# Nanobody variants against YhbY

The target was the ribosome assembly RNA-binding protein YhbY from Bacillota.

Target sequence: MYESKLRSKQRATLRGVAMKLDPILHIGKGGVIDTVIKQADDVLTARELIKVKVLENCEYDSREVANILSDTLQCEVIQVIGSRIVLYRRNPEKGQYDDYL

Starting nanobody, numbered sequentially: EVQLVESGGGLVQPGRSLTLSCAASGFTSRYKLMGWYRQAPGKQRELVALIYNKYKRYADSVKGRFTISRDNAKNSIYLQMNSLRPEDTALYYCAKQEVKRFGGRNRFEVYWGQGTQVTVSS

Every binding verdict came from a predicted interface score, and the structures too were computed rather than measured.

## N53D and F108T

Binder Asn53 in CDR2 hydrogen-bonded to target Asp34, while Phe108 in CDR3 lay against the target's helical Glu64, Asn67 and Ile68. The predicted effect of changing both was positive, and this variant became the baseline. Thr108 hydrogen-bonded to target Asn67, and CDR1 gained contacts with target Tyr60. These gains may have outweighed placing Asp53 near the like charge of target Asp34.

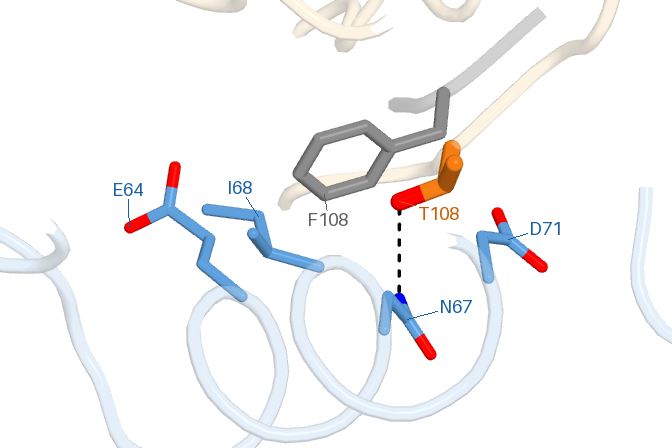
F108T beside target Glu64, Asn67 and Ile68, with the old side chain gray, the new one orange and target residues blue. Only one of the repeated predictions is pictured each time, with dashes for its possible hydrogen bonds; the text goes by what most predictions agree on, which may be fewer bonds.

## Y52W, D53E and R57G

In CDR2, Tyr52 bonded to the target's Val32 backbone and touched its Ile37, Ile68 and Thr72. Asp53 sat near target Asp34, and Arg57 formed a salt bridge with target Asp41. The variant was inferior by the score. Trp52 kept the backbone bond but lost Thr72, Glu53 still faced a like charge, and Gly57 made no lasting contact. Losing the bridge and some packing probably contributed.

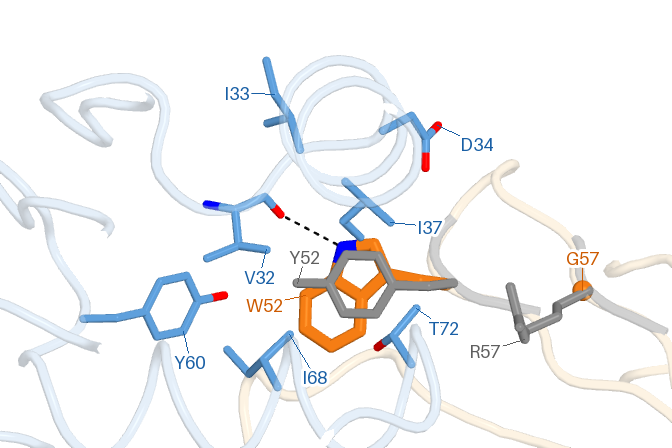
Y52W and R57G, with target Val32, Ile37, Ile68 and Thr72.

## Y31F, D53E and V99L

Tyr31 in CDR1 touched target Tyr60 and Ile68 and hydrogen-bonded to target Glu64, which Val99 in CDR3 only grazed. Binder Asp53 faced target Asp34. Superior by the score, this variant became the baseline. Phe31 gave up the hydrogen bond, but Leu99 packed against Glu64. Binder Glu53 reached the backbone of Asp34, and binder Lys54 regained a backbone bond to that residue. The added contacts may have offset the loss.

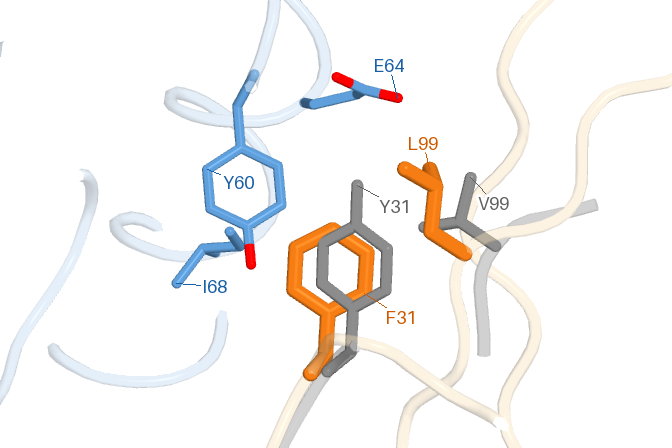
Y31F and V99L beside target Tyr60, Glu64 and Ile68.

## E53R, R57Q and V110A

Binder Glu53 bonded to the target's Asp34 backbone, Arg57 paired with target Asp41, and Val110 in CDR3 rested on target Met1. The predicted effect was strongly negative. Arg53 formed a salt bridge with Asp34, but Gln57 and Ala110 hardly reached the target, and binder Tyr55 lost its hold on Asp41. The new charge pair apparently could not make up for these losses.

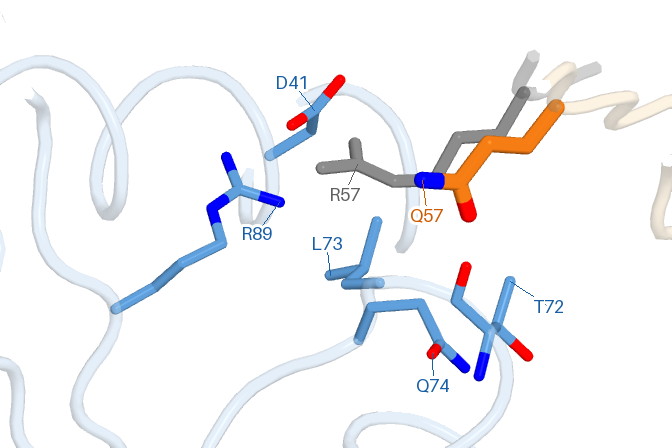
R57Q with target Asp41, Leu73 and Arg89.

## Y52W, Q97V and R101K

Binder Tyr52 bonded to the target's Val32 backbone. In CDR3, Gln97 hydrogen-bonded to target Asp71 and Arg101 formed a salt bridge with target Glu64. By the score, the variant was far inferior. All three polar links disappeared: Trp52 retained only packing, Val97 touched target Met1, and Lys101 had no stable partner. Their combined loss was the likely cause.

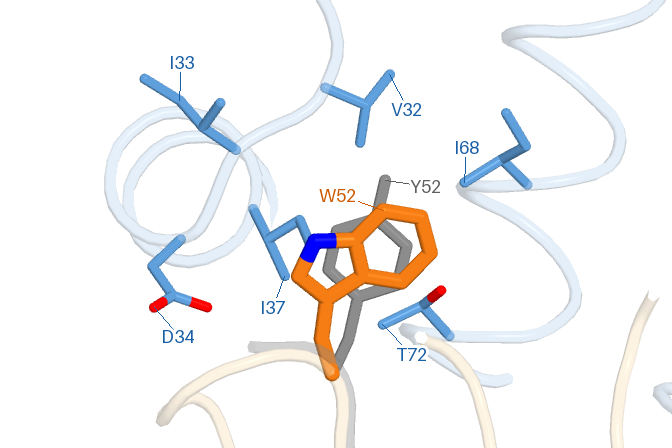
Y52W among target Val32, Ile37, Ile68 and Thr72.

## L33I and L50Y

Leu33 in CDR1 lay against target Asp71 and Thr72, and Leu50 in CDR2 against target Thr72 and Gln74. The changes had a large negative predicted effect. The variant could not be placed reliably, so its contacts were unknown. Earlier branching at 33 or a bulky ring at 50 may have fitted poorly at the end of this target helix.

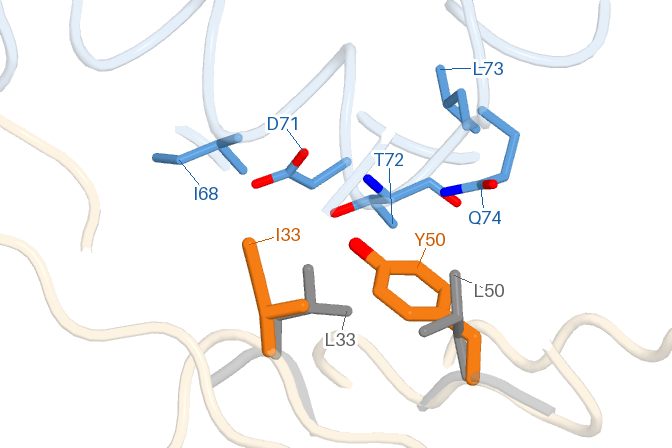
L50Y and L33I laid onto the baseline pose, near target Asp71, Thr72 and Gln74.

## R30S, Y52L and E53D

Arg30 in CDR1 brushed target Glu59 and Tyr60. Binder Tyr52 spanned target Val32, Ile33, Ile37, Ile68 and Thr72, and binder Glu53 bonded to the target's Asp34 backbone. This variant proved far inferior by the score. Leu52 touched only Ile33 and Ile37, positions 52 and 53 lost their hydrogen bonds, and Ser30 stayed marginal. Leucine was probably too short to replace the tyrosine.

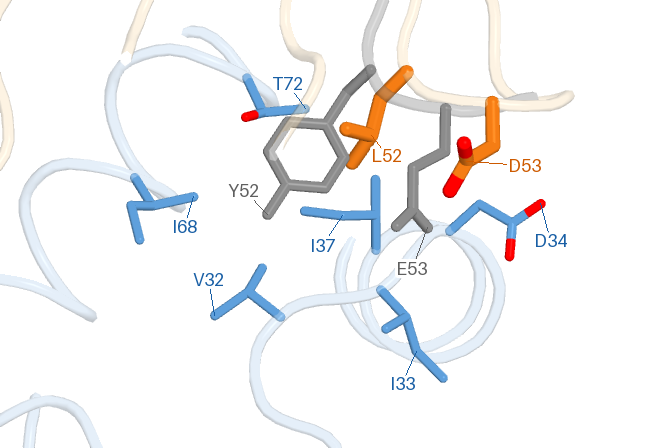
Y52L and E53D near target Val32, Ile33, Asp34 and Ile37.

## K54H and T108H

The backbone of Lys54 in CDR2 bonded to target Asp34, and binder Thr108 hydrogen-bonded to target Asn67. The predicted effect was negative. His54 added a bond to Asp34, and His108 traded the Asn67 bond for one to target Asp71, while binder Glu53 lost its bond to the Asp34 backbone. These exchanges did not clearly explain the result.

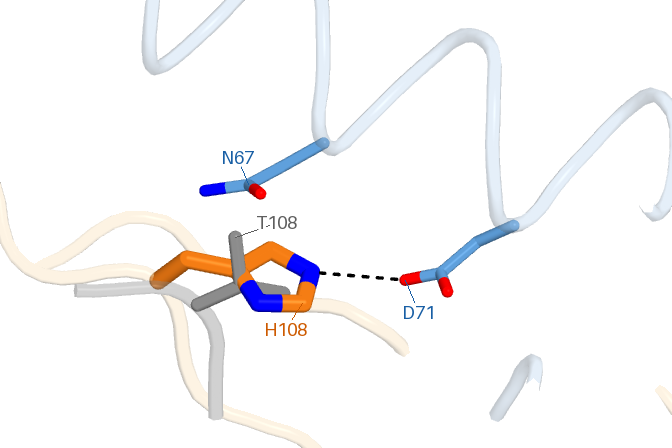
T108H beside target Asn67 and Asp71.

## L50M and Y52F

Binder Leu50 touched target Thr72 and Gln74, while binder Tyr52 linked the target's Val32 backbone to its Ile68 and Thr72. The variant came out inferior by the score. Met50 exchanged Gln74 for target Asp71, and Phe52 lost the backbone bond along with Ile68 and Thr72. This suggested a role for the tyrosine hydroxyl, although L50M may have shared the blame.

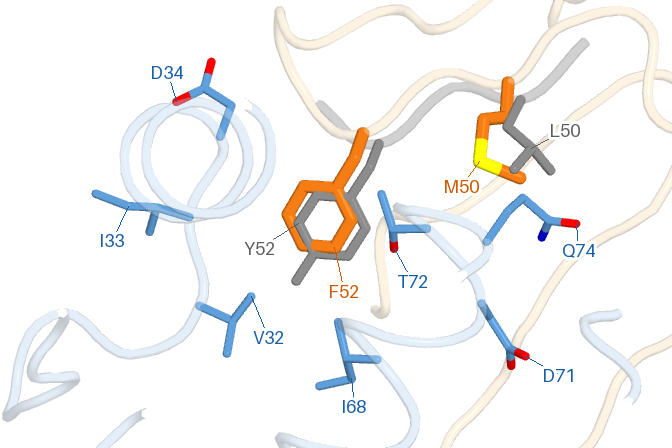
Y52F and L50M with target Val32, Ile68, Asp71, Thr72 and Gln74.

## R30Y and Y52L

Binder Arg30 skimmed target Glu59 and Tyr60, and binder Tyr52 covered the hydrophobic patch around target Val32, Ile37 and Ile68. Together the changes had a strongly negative predicted effect. Tyr30 packed against Tyr60, but Leu52 held only Ile37. The extra CDR1 packing seemingly could not compensate for the vacated patch.

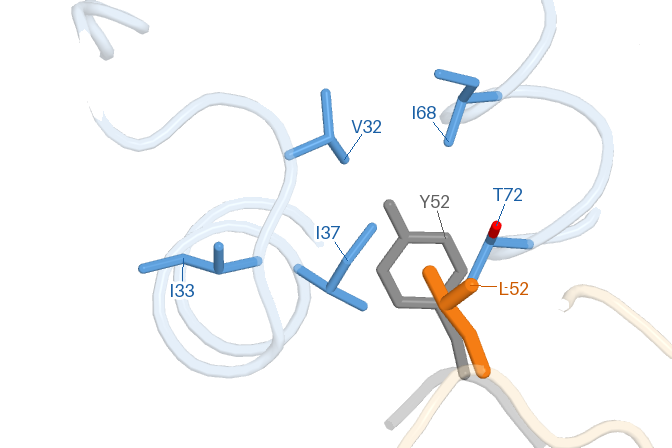
Y52L with target Val32, Ile37, Ile68 and Thr72.

## E53I, Y55W and R57K

In CDR2, Glu53 contacted target Asp34, while Tyr55 and Arg57 held target Asp41 through a hydrogen bond and a salt bridge. By the score, the result was inferior to the baseline. Ile53 and Trp55 still packed against the target and Lys57 touched target Gln74, but none engaged Asp41. Leaving that carboxylate without either partner was a plausible cost.

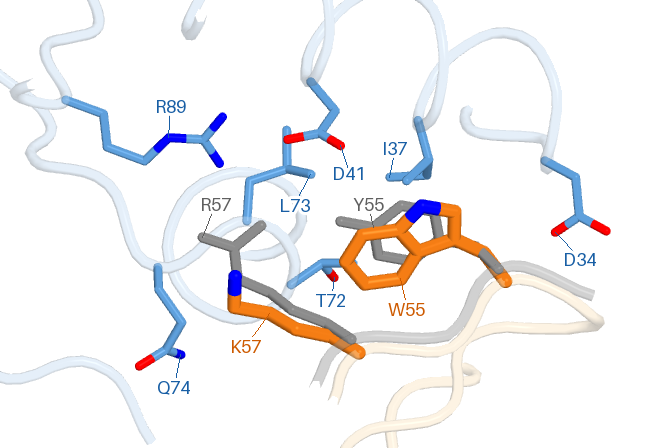
Y55W and R57K near target Ile37, Asp41, Leu73 and Gln74.

## F31Y and L99A

Binder Phe31 lay against target Tyr60 and Ile68, and binder Leu99 against target Glu64. The predicted effect was strongly positive, making this variant the baseline. Tyr31 again hydrogen-bonded to Glu64, while Ala99 made no persistent contact. Binder Arg30 and Gln97 gained bonds to the backbones of target Glu59 and Asn67, respectively. The restored hydroxyl and smaller residue at 99 may together have let the loops settle around Glu64.

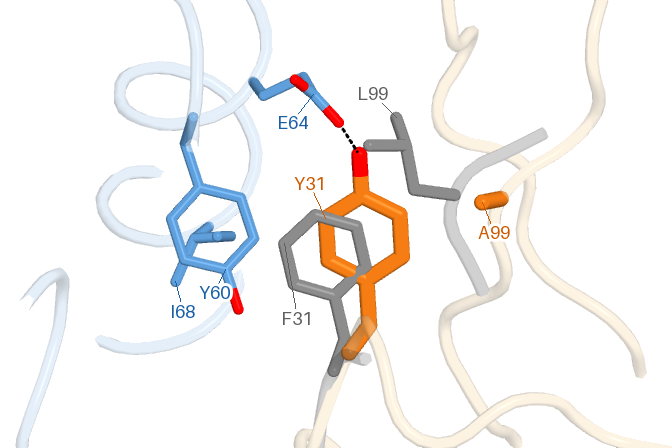
F31Y and L99A beside target Tyr60, Glu64 and Ile68.

## Y52K and R105Q

Binder Tyr52 bonded to the target's Val32 backbone amid hydrophobic residues, whereas Arg105 in CDR3 had no regular partner. The variant was far inferior by the score. No dependable complex emerged, but burying a charged lysine in that patch would probably be costly.

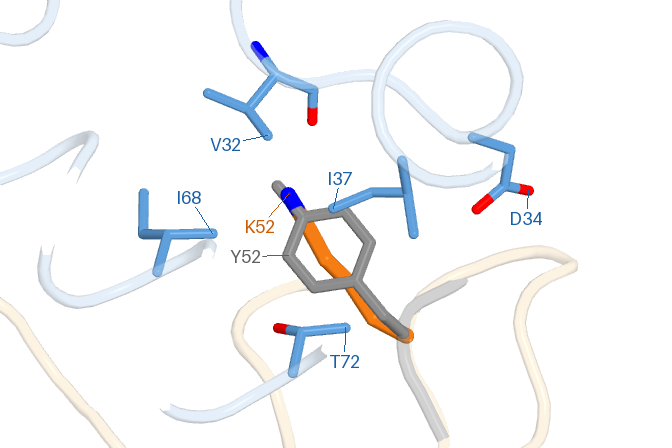
Y52K laid onto the baseline pose, among target Val32, Ile37 and Ile68.

## Y52W and N106E

Binder Tyr52 touched target Val32, Ile37, Ile68 and Thr72, and Asn106 in CDR3 just reached target Glu64. Changing them had a negative predicted effect. Trp52 kept the backbone bond but again lost Thr72, and Glu106 brought a like charge near Glu64. Poorer fit, repulsion or both could have been responsible.

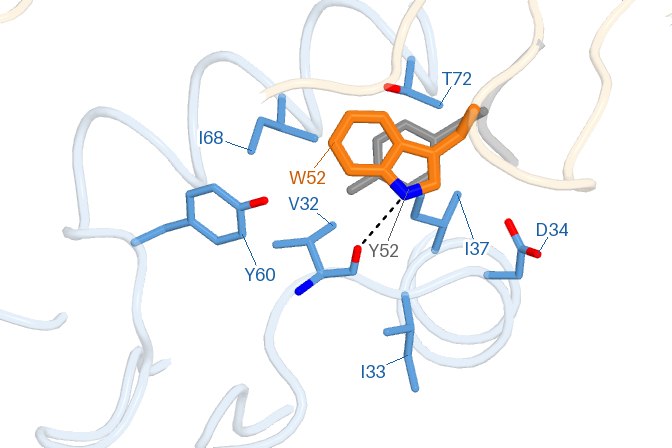
Y52W with target Val32, Ile37, Ile68 and Thr72.

## R30S and V110D

In this baseline, binder Arg30 hydrogen-bonded with target Glu59 and Tyr60 and formed a salt bridge with target Glu64. Binder Val110 rested on target Met1. The pair was inferior by the score. Ser30 only grazed Tyr60, and binder Tyr31 lost its Glu64 bond. Asp110 bonded to the Met1 backbone but approached target Asp71. A more negative binder likely suited this acidic surface less well.

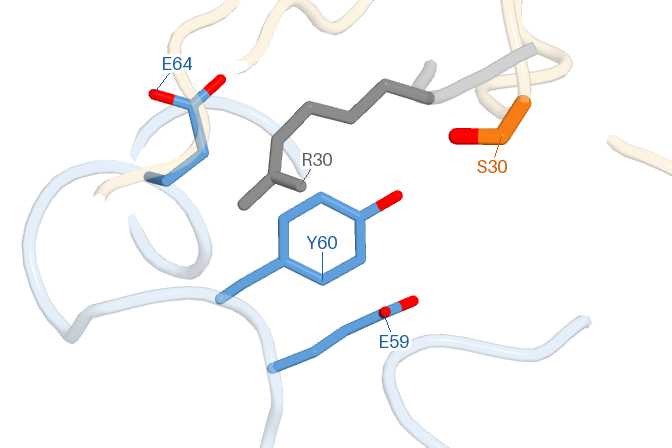
R30S near target Glu59, Tyr60 and Glu64.

## R57I and Q97I

Binder Arg57 paired with target Asp41, and binder Gln97 bonded to the target's Asp71 and Asn67 backbone. Here the predicted effect was large and negative. Ile57 touched target Leu73 and Ile97 touched Asp71, but the polar links were gone, as were two hydrogen bonds from binder Arg30. Hydrophobic contact appeared to be a poor substitute beside these carboxylates.

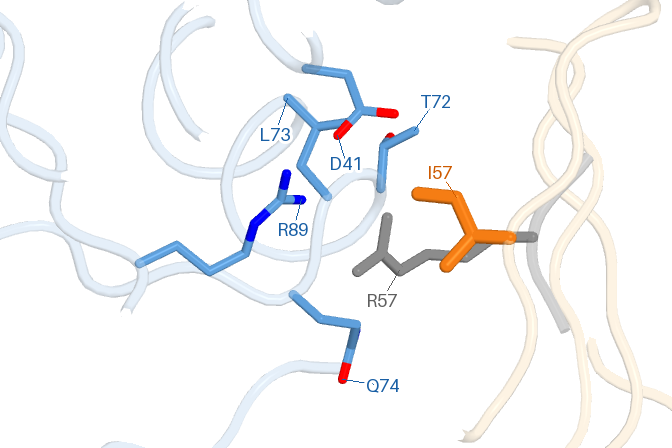
R57I with target Asp41, Leu73 and Arg89.

## E53N and R57Q

Binder Glu53 lay against the like-charged target Asp34, and binder Arg57 bridged to target Asp41 close to target Arg89. Neutralizing both gave a variant far inferior by the score. Its placement was too uncertain to assign contacts. Losing the salt bridge may have cost more than any relief from repulsion returned.

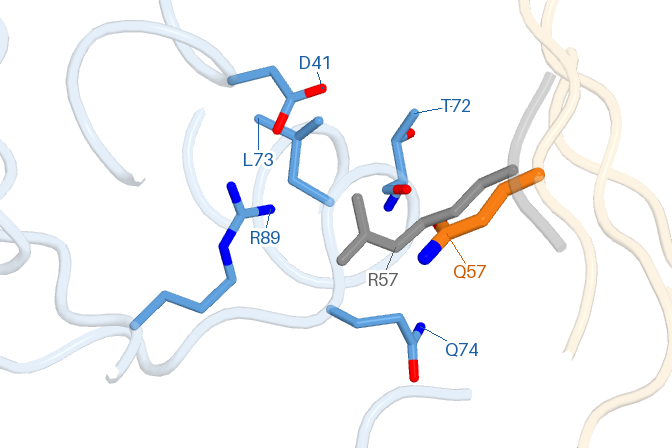
R57Q near target Asp41, Gln74 and Arg89.

## R30S and N106R

Binder Arg30 engaged target Glu59, Tyr60 and Glu64, while binder Asn106 scarcely met Glu64. The predicted effect was strongly negative. Arg106 packed along target Arg63, Glu64 and Asn67, and binder Arg101 gained a salt bridge to Glu64. However, Ser30 kept little contact, and binder Tyr31, Gln97 and Thr108 each lost a hydrogen bond. Disruption of that network probably outweighed the additions.

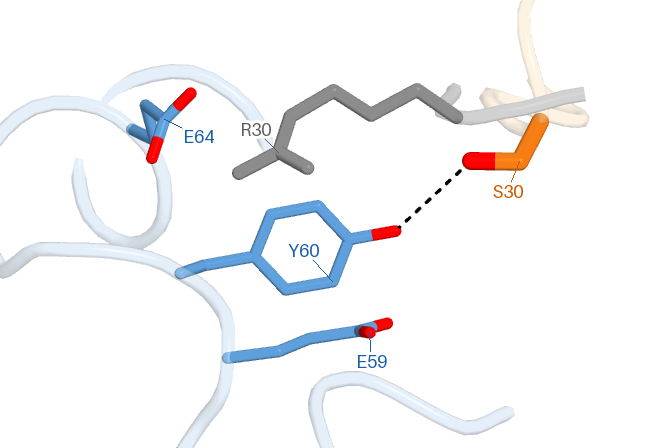
R30S with target Glu59, Tyr60 and Glu64.

## Y31F and Y52I

Binder Tyr31 hydrogen-bonded to target Glu64 and binder Tyr52 to the target's Val32 backbone, with both touching target Ile68. By the score, this variant was far inferior. It yielded no trustworthy pose, perhaps because neither new side chain could form those bonds.

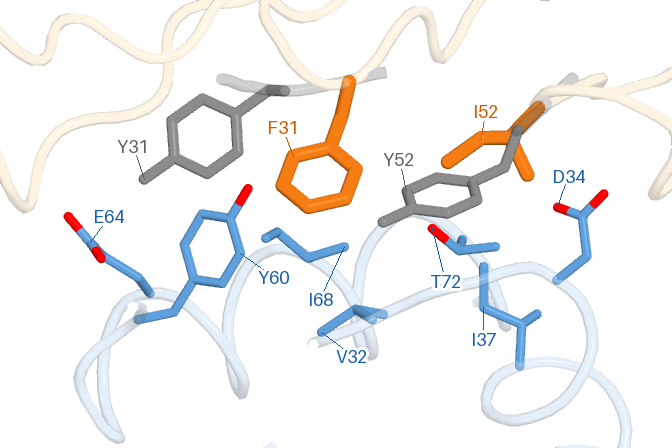
Y52I and Y31F laid onto the baseline pose, near target Val32, Glu64 and Ile68.

## N53E, V99A and F108T together

The best design was the baseline established by F31Y and L99A. It differed from the start by N53E, V99A and F108T, was far superior to it by the score, and had a confidently predicted interface.

Final sequence: EVQLVESGGGLVQPGRSLTLSCAASGFTSRYKLMGWYRQAPGKQRELVALIYEKYKRYADSVKGRFTISRDNAKNSIYLQMNSLRPEDTALYYCAKQEAKRFGGRNRTEVYWGQGTQVTVSS

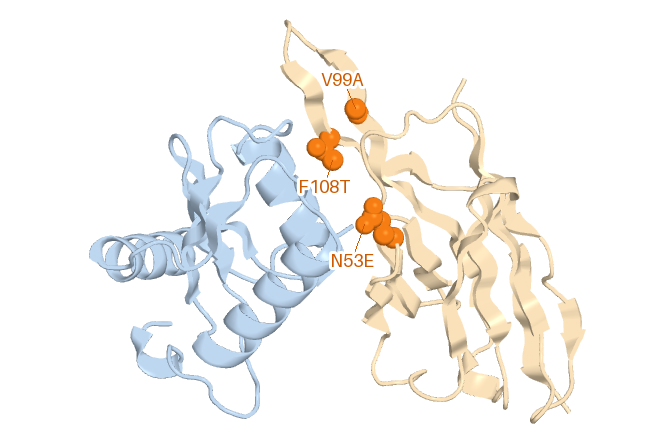
The whole final complex, with the target pale blue, the binder pale orange and side chains that differ from the start as orange spheres.

## What the predictions favored

The predictions favored a binder that covered the target's hydrophobic patch and supplied partners for the surrounding acids. In CDR2, this meant Tyr52 packing on target Ile37, Ile68 and Thr72 while bonding to the target's Val32 backbone, with binder Tyr55 and Arg57 holding target Asp41. In CDR1, Arg30 and Tyr31 engaged target Tyr60 and Glu64. In CDR3, polar Gln97 and Thr108 served target Asp71 and Asn67, alongside a small residue at 99. Binder Leu33, Leu50 and Val110 supplied aliphatic packing, and binder Glu53 was tolerated beside target Asp34 despite its charge.

The predictions disfavored every variant that replaced binder Tyr52, Arg57, Arg30 or Gln97, even with similar side chains. Variants with acids at binder positions 106 or 110 also fared poorly. Because changes always came in groups, these preferences remained inferences, best supported at positions 52 and 57.